# Nanobody variants against a Roseivirga DinB family protein

The target is a DinB family protein from Roseivirga: MKRSFLTISVVLCWVCMSVSAQHINKEERQLALKHLKSTQSDLSRLAKGLSDAQLNYKPDKSAWSIAECIKHIALTEDNIWNYFVATAWASEPKADRRDEVVMTDEQLIAAIESRANKVKTNEAFEPSQLKVSPLEALELFQKSRKSHIAAFEEANNAMRHQYASLPFGIIDGYQAVLFLSAHTRRHIEQIKEVMASPGFPAQ

The starting nanobody, numbered sequentially along its chain: QLQLVESGGGLVQAGGSMRLSCAASGSIAGYHMGWHRQAPGKQRELVAAINEGRTGYDDSVKGRFTISRDNTKNTVYLQMNSLKVEDTAVYYCARVEDVATFSLYWGQGTQVTVSS

Folding the sequences together gives this model.
């Protein structure tokens, strides 16, 4: 072992990793787990037993069907995890950057879940980019979310001092997990809007 | 019809300083604002973000760049110090319209070129 430089290189030592304090408390952990599990189960419940006519119904030409919402959720699940959560969690913890996080957890969740602005998604995340059936997309989502929940449950990193740069600002590594589940919630509410529309098929 | 117009770009020597301005045609009060940059062959990336009470910086620019705003002039600024060749990019002002979809209103950009 190189003497002084290995003790400086935090990445290489479990003792250094165990000294990295966990900066989420029990309540924060329980909140995020509950949100992740509720969005997982709610999507499955809403999609259960829908006919092809119900899945493919569009309230108007510019709106997504339920099938398209499911595909978008599935497509973005791994992308949000890999680009934001995993990127933040891999970064060196920097407690002195805490004040750079521009949104509270509550502000972030509210902004993401809001349906007040119905803007078009990025082309890379259009439902057509996922070339599977809506049932296959749901299964992909369920598998990925299960893995992400397990990864969050097992995490012991200082995620409140780890950050990701997103187009709207800096978020911390706990907020990246909240973003993931809140984004699913946003599209669950979109599915409910489709189901409530006047022309939605009874069967 | 919001217009965001960047100014203040140009050629600067490494180690030098430059100040960018972004004039908005409408109110910026209550909006999250930001500066982004796009280097040749790279994706557009966040440089700095500001809301009413907080600023955040990409790690590559922290300590060198300062974002600020003047709501009475509907203007956002980026003070860039200790410039490096890797800071060469087109710099874009942005107003955040929607967090969930990464919908930002963009200016046309201003070129910053840092020569060695």
């Amino acid at each position: 072992m190189k003497r002084s430089f290995l003790t400086i290189s935090v990445v290489l030592c479990w003792v250094c990793m165990s000294v990295s304090a966990q900066h989420i408390n029990k309540e924060e952990r329980q909140l995020a787990l509950k949100h992740l599990k509720s969005t997982q189960s709610d999507l499955s419940r809403l999609a259960k037993g829908l006919s092809d006519a119900q899945l493919n119904y569009k309230p108007d030409k510019s709106a997504w069907s339920i099938a398209e919402c499911i595909k978008h959720i599935a497509l973005t699940e791994d992308n949000i995890w890999n680009y934001f959560v995993a990127t933040a969690w891999a970064s060196e913890p920097k407690a002195d950057r805490r004040d750079e996080v521009v949104m509270t957890d509550e502000q972030l969740i509210a902004a993401i879940e809001s349906r007040a602005n119905k803007v078009k998604t990025n082309e890379a995340f259009e439902p057509s980019q996922l070339k599977v059936s809506p049932l296959e997309a749901l299964e992909l989502f369920q598998k990925s979310r299960k893995s992400h929940i397990a990864a969050f449950e097992e995490a012991n990193n200082a995620m409140r001092h780890q950050y990701a740069s997103l187009p709207f600002g800096i978020i911390d590594g706990y907020q990246a997990v909240l973003f993931l589940s809140a984004h699913t919630r946003r599209h669950i509410e979109q599915i409910k809007e489709v189901m409530a529309s006047p022309g939605f098929p009874a069967q | 019809q919001l217009q965001l117009v960047e100014s203040g770009g140009g050629l600067v020597q490494a180690g030098g300083s430059m100040r960018l301005s972004c004039a908005a045609s409408g109110s910026i009060a209550g909006y999250h604002m930001g500066w982004h940059r796009q280097a040749p062959g790279k994706q557009r990336e966040l440089v700095a973000a500001i809301n009413e009470g907080r600023t955040g910086y990409d790690d590559s620019v922290k300590g060198r760049f300062t974002i600020s705003r003047d709501n009475t002039k509907n203007t956002v600024y980026l003070q860039m110090n200790s410039l490096k060749v890797e800071d060469t990019a087109v710099y874009y002002c942005a107003r955040v319209e929607d967090v969930a979809t990464f919908s930002l209103y963009w200016g046309q950009g201003t070129q910053v070129t840092v020569s060695s």

All structures and effects on binding here are a prediction model's best guesses, not measurements.

## D58->S

Carrying D58->S, the modelled complex appears less stable than the starting design, which remains the baseline. D58 in CDR2 only grazes the target's S165, yet the serine variant cannot be placed reliably. So light a contact does not explain the loss.

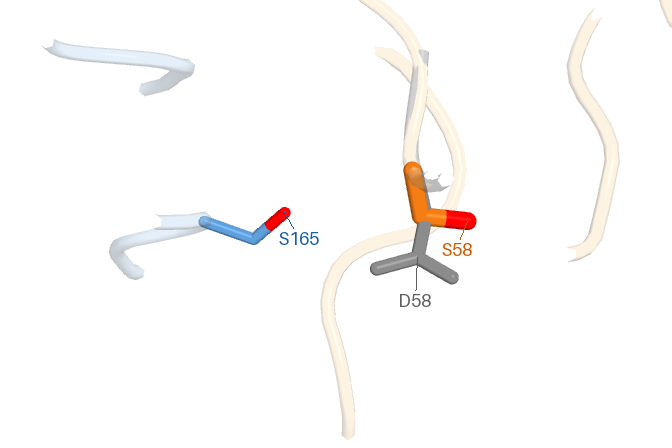
D58->S on the baseline pose near target S165, with the old side chain gray, the new one orange and target residues blue. In every panel, a dashed line is a polar contact in that particular model; only those that persist from model to model count as bonds in the text.

## R54->D + F102->W

R54->D + F102->W makes for a predicted binder about as good as the baseline, and is not kept. R54 in CDR2 hydrogen-bonds to the target's V101 backbone and rests on V102, while F102 in CDR3 sits among target F84, L166, P167, F168 and F179.

The variant docks differently, with D54 against target T87 and S91, and W102 against target T76, N79, I80, Y83 and F84. The tie therefore says little about whether the original pose tolerates either change.

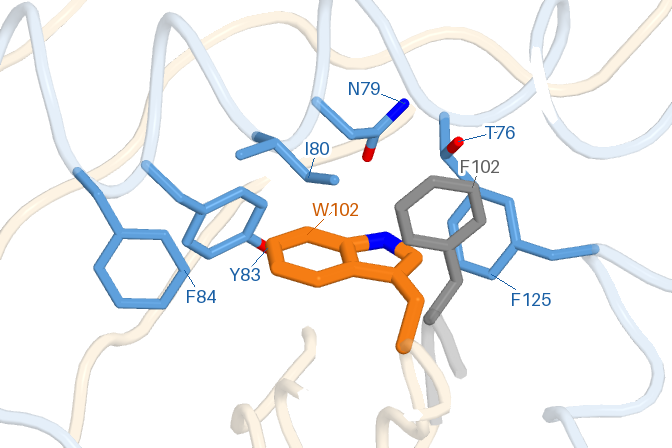
F102->W, with the old binder laid onto the new pose, near target T76, N79, I80, Y83 and F84.

## D98->M

According to the prediction, the D98->M variant binds worse than the baseline. D98 in CDR3 forms a salt bridge with target R186 and lies against N117 and V119. Neutral methionine cannot pair with that positive charge, which probably explains why no convincing pose emerges.

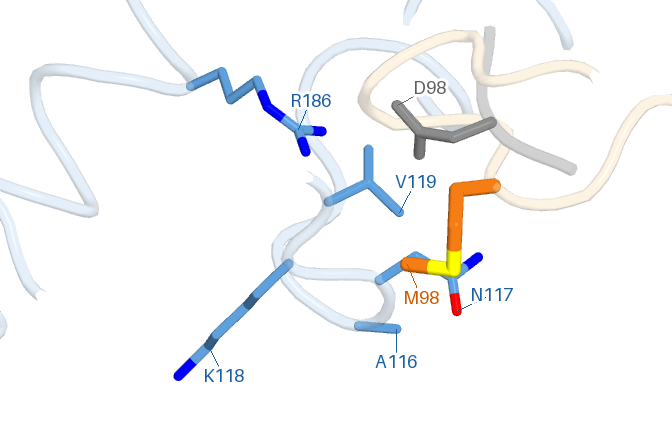
D98->M on the baseline pose, near target N117, V119 and R186.

## F102->L

Judged against the baseline, the F102->L variant's predicted hold is firmer, and it becomes the new baseline. Leucine keeps the contacts with target P167, F168 and F179 while giving up F84 and L166. This greasy patch seems not to need an aromatic partner, and a smaller hydrophobic side chain may fit more comfortably.

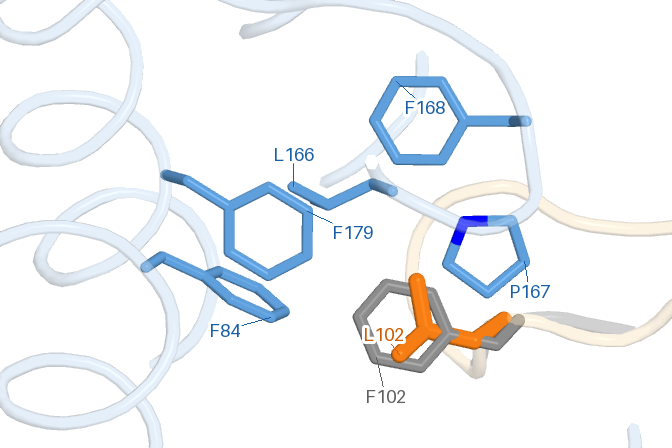
F102->L among target F84, L166, P167, F168 and F179.

## G56->H + S103->T

With G56->H + S103->T, the computed complex appears less stable than the baseline. Both positions previously only skim the target. Now H56 in CDR2 hydrogen-bonds to target E100 and presses on G169 and I170, T103 in CDR3 meets target V119, and the binder's V99 reaches target I112.

Meanwhile, the binder loses Y57's backbone hydrogen bond to target R97, D59's salt bridge to target K94 and K62's packing against target E100. These losses may outweigh the gains, but neither change can be blamed alone.

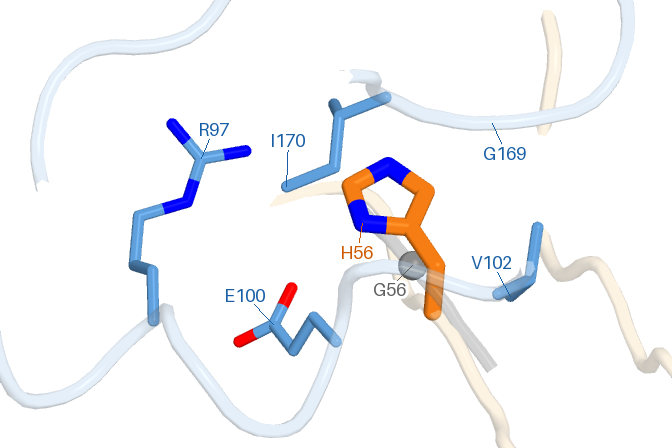
G56->H near target E100, G169 and I170.

## V99->L + L104->D

V99->L + L104->D is expected to make a far worse binder than the baseline. In CDR3, V99 nestles against target M103, A111 and F168, and L104 covers target P167. The variant finds no dependable pose. Leucine may crowd the first site, aspartate may put a charge against a nonpolar surface, or both.

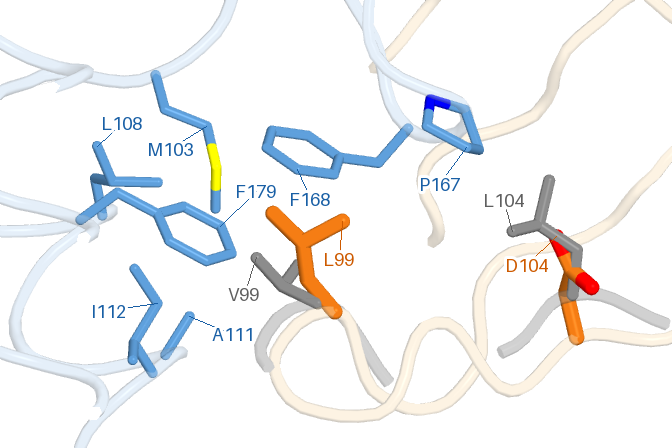
V99->L + L104->D on the baseline pose, near target M103, A111, P167 and F168.

## E97->Q + T101->S

The prediction has E97->Q + T101->S binding better than the baseline, so both CDR3 changes are carried forward. E97 hardly reaches target N117, whereas Q97 settles against target V119. T101 brushes target V119, K120 and R186, and S101 brushes only V119. The binder's V99 also loses contact with target M103. A neutral amide may suit the nonpolar V119 better than a carboxylate does, though the two changes are not tested separately.

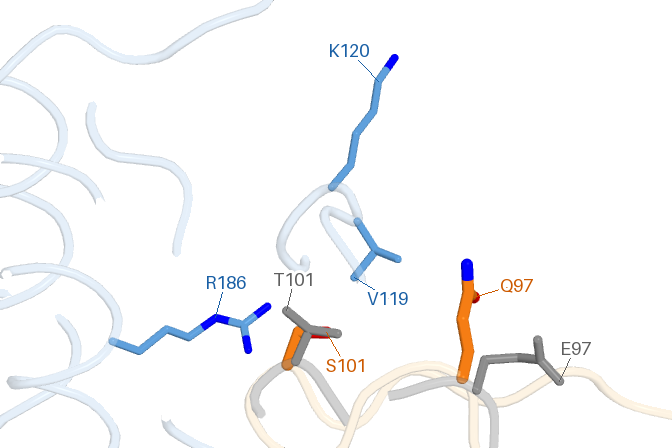
E97->Q + T101->S near target V119, K120 and R186.

## N51->L + G56->E

Next to the baseline, the N51->L + G56->E variant's modelled grip is far looser. N51 in CDR2 hydrogen-bonds to the target's V102 backbone, which a leucine side chain cannot do. Glutamate at binder position 56 would also bring a negative charge near target E100. Either could account for the lack of a credible pose.

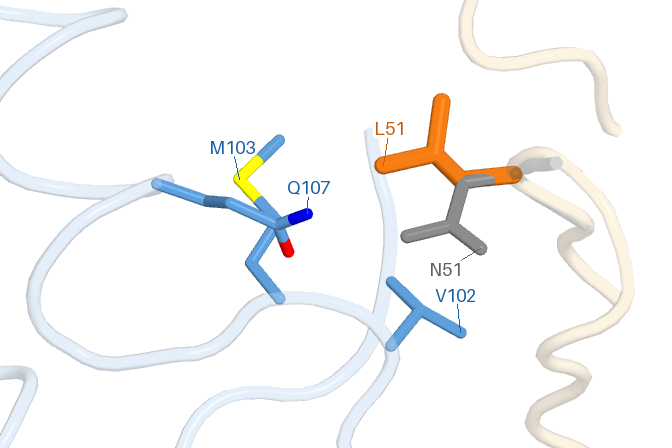
N51->L on the baseline pose, near target V102, M103 and Q107.

## L104->I

Carrying L104->I, the predicted complex appears far less stable than the baseline. L104 lies against target P167, and with isoleucine the binder's placement becomes uncertain. The two side chains are similarly greasy, so shape is the likely issue: isoleucine branches closer to the backbone.

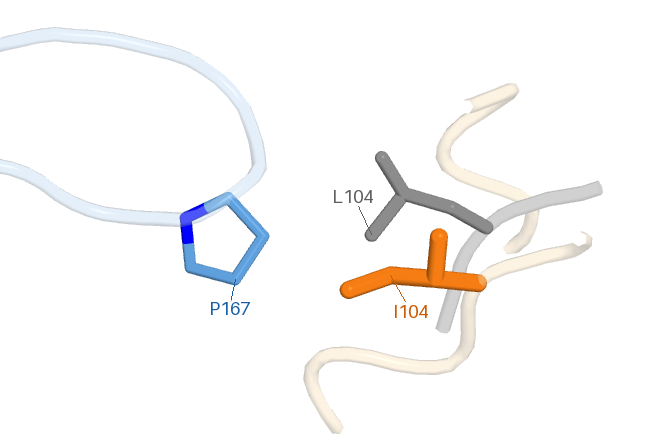
L104->I beside target P167.

## R54->L + Y57->K

R54->L + Y57->K gives a far worse binder than the baseline in the model. Leucine cannot replace R54's hydrogen bond to the target's V101 backbone. Y57, also in CDR2, lightly touches target R97, E100 and I170, so lysine would add a charge near both an arginine and a glutamate. With no trustworthy pose, the two effects cannot be untangled.

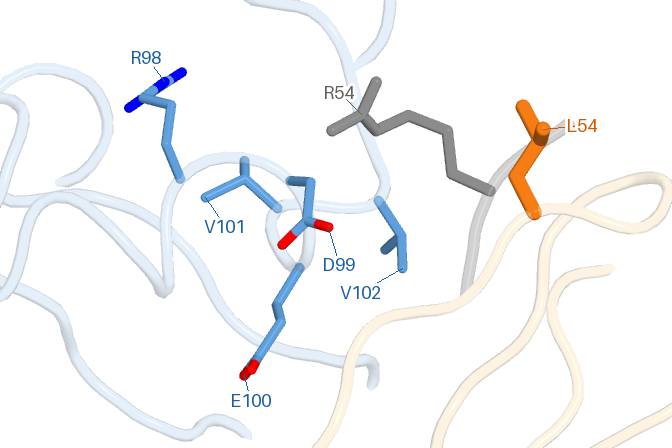
R54->L on the baseline pose, near target E100, V101 and V102.

## R54->A

The R54->A variant is predicted to bind far worse than the baseline. Alanine is too short and nonpolar to reproduce arginine's contacts with target V101 and V102, and no clear pose results. This single change suggests that R54 anchors the baseline's way of docking.

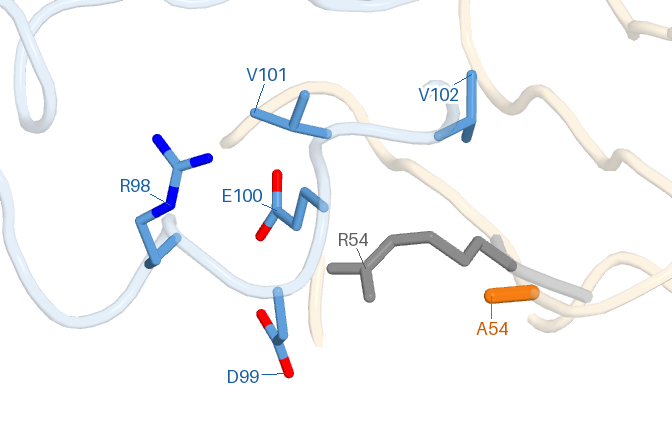
R54->A on the baseline pose, near target E100, V101 and V102.

## A49->W + V99->L

Compared with the baseline, the computed hold of A49->W + V99->L is much looser. A49 in CDR2 just reaches target V102, F168 and G169, while V99 rests on target A111 and F168. The variant has no reliable placement, plausibly because both changes add bulk around the same phenylalanine.

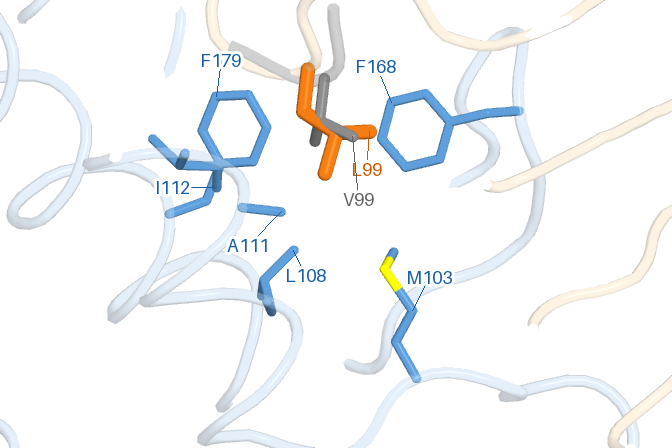
V99->L near target M103, A111, I112 and F168.

## T55->R + D98->Y

With T55->R + D98->Y, the modelled complex looks much less stable than the baseline. T55 in CDR2 only skirts target D99, E100 and V102, and without a dependable pose the arginine's effect is unclear. Tyrosine removes the charge that pairs with target R186, a likely cost given the D98->M result.

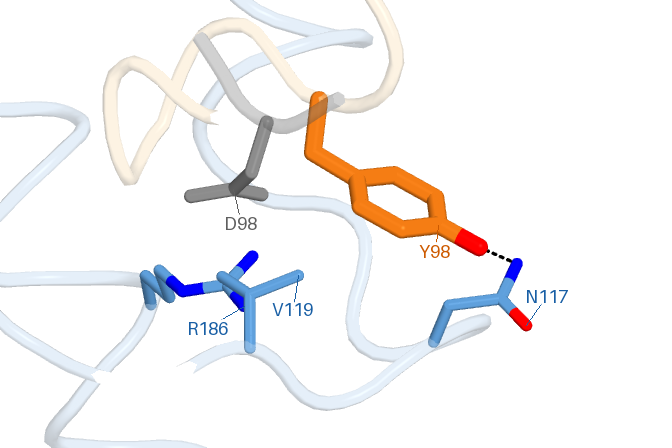
D98->Y near target N117, V119 and R186.

## S103->G

S103->G makes for a far worse predicted binder than the baseline. S103 has only a glancing contact with target V119, too little to explain why the pose becomes uncertain. Glycine may make CDR3 too flexible between L102 and L104.

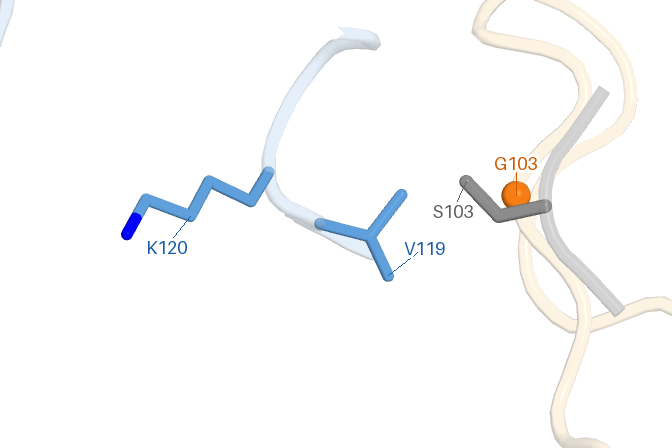
S103->G near target V119 and K120.

## L104->Q

According to the prediction, L104->Q binds far worse than the baseline. A polar amide replaces the leucine lying on target P167, and the model cannot settle on a pose. Together with the isoleucine and aspartate variants, this suggests that the position needs both leucine's shape and its hydrophobicity.

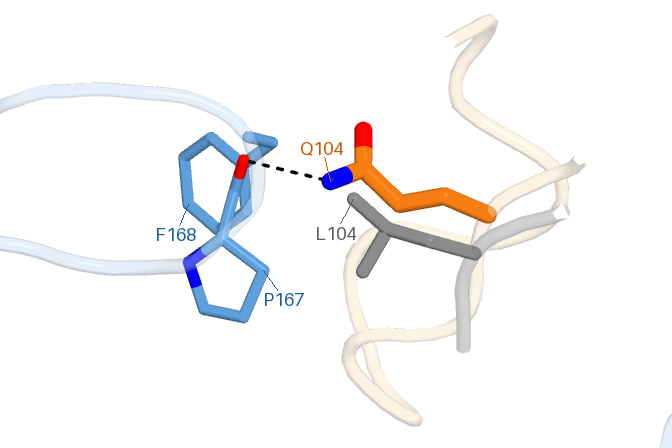
L104->Q near target P167 and F168.

## H32->I + G56->Y

Judged against the baseline, the predicted hold of H32->I + G56->Y is far firmer, and both changes are kept. In CDR1, I32 retains histidine's contact with target M103 and adds F168. Y56 lies across target E100, G169 and I170, where glycine offers almost nothing. The binder's L46 and L104 also gain target F168, and N51 gains a hydrogen bond to target Q107.

In the framework, D59 loses its salt bridge to target K94, and K62 loses its hydrogen bond to the target's D96 backbone and its packing on E100. Better burial of target F168 may more than compensate. H56 reaches the same residues as Y56 in a variant that fares worse, so filling that space is no guarantee, and the credit belongs to the pair.

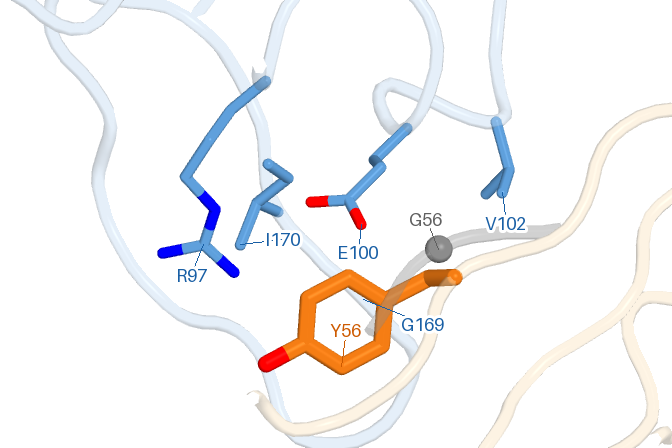
G56->Y near target E100, G169 and I170.

## R54->D + Q97->I

Carrying R54->D + Q97->I, the computed complex appears far less stable than the baseline. The binder shifts to another pose: D54 meets target S91 instead of V101 and V102, and I97 has no consistent partner where Q97 has target V119. Both variants containing R54->D dock differently, which fits an anchoring role for the arginine.

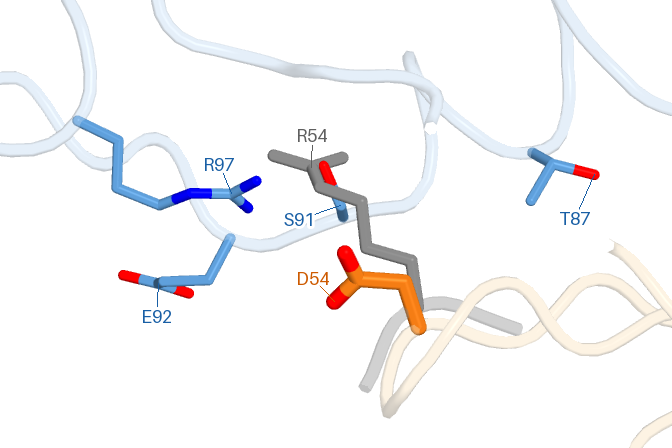
R54->D, with the old binder laid onto the new pose, near target T87, S91, E92 and R97.

## What this target wants from a binder

The best design carries H32->I + G56->Y + E97->Q + T101->S + F102->L. It has a confidently modelled interface and is predicted to bind far better than the start.

Its sequence: QLQLVESGGGLVQAGGSMRLSCAASGSIAGYIMGWHRQAPGKQRELVAAINEGRTYYDDSVKGRFTISRDNTKNTVYLQMNSLKVEDTAVYYCARVQDVASLSLYWGQGTQVTVSS

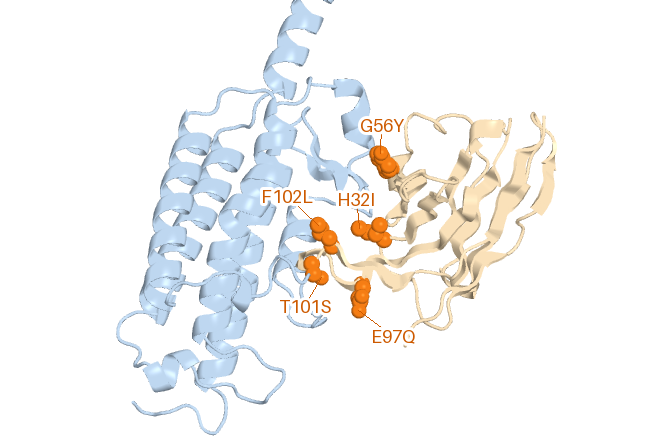
The final complex, with the target pale blue, the binder pale orange and side chains that differ from the start as orange spheres.

The predictions favor a closely fitted hydrophobic surface around target P167 and F168, supplied by the binder's I32, L46, V96, V99, L102 and L104. Leucine is preferred over phenylalanine at 102 and over every alternative tried at 104. Tyrosine at 56 is favored together with I32, as is neutral Q97 together with S101.

Around that core, they favor keeping the binder's polar anchors: H36, N51 and R54 for hydrogen bonds to the target backbone at P167, V102 and V101 respectively, and acidic D98 for target R186.

They argue against removing the binder's charges at 54 or 98, and against serine at 58 or glycine at 103. Extra bulk at 49 and 99, leucine at 51 and glutamate at 56 also look risky, although that evidence comes only from paired changes.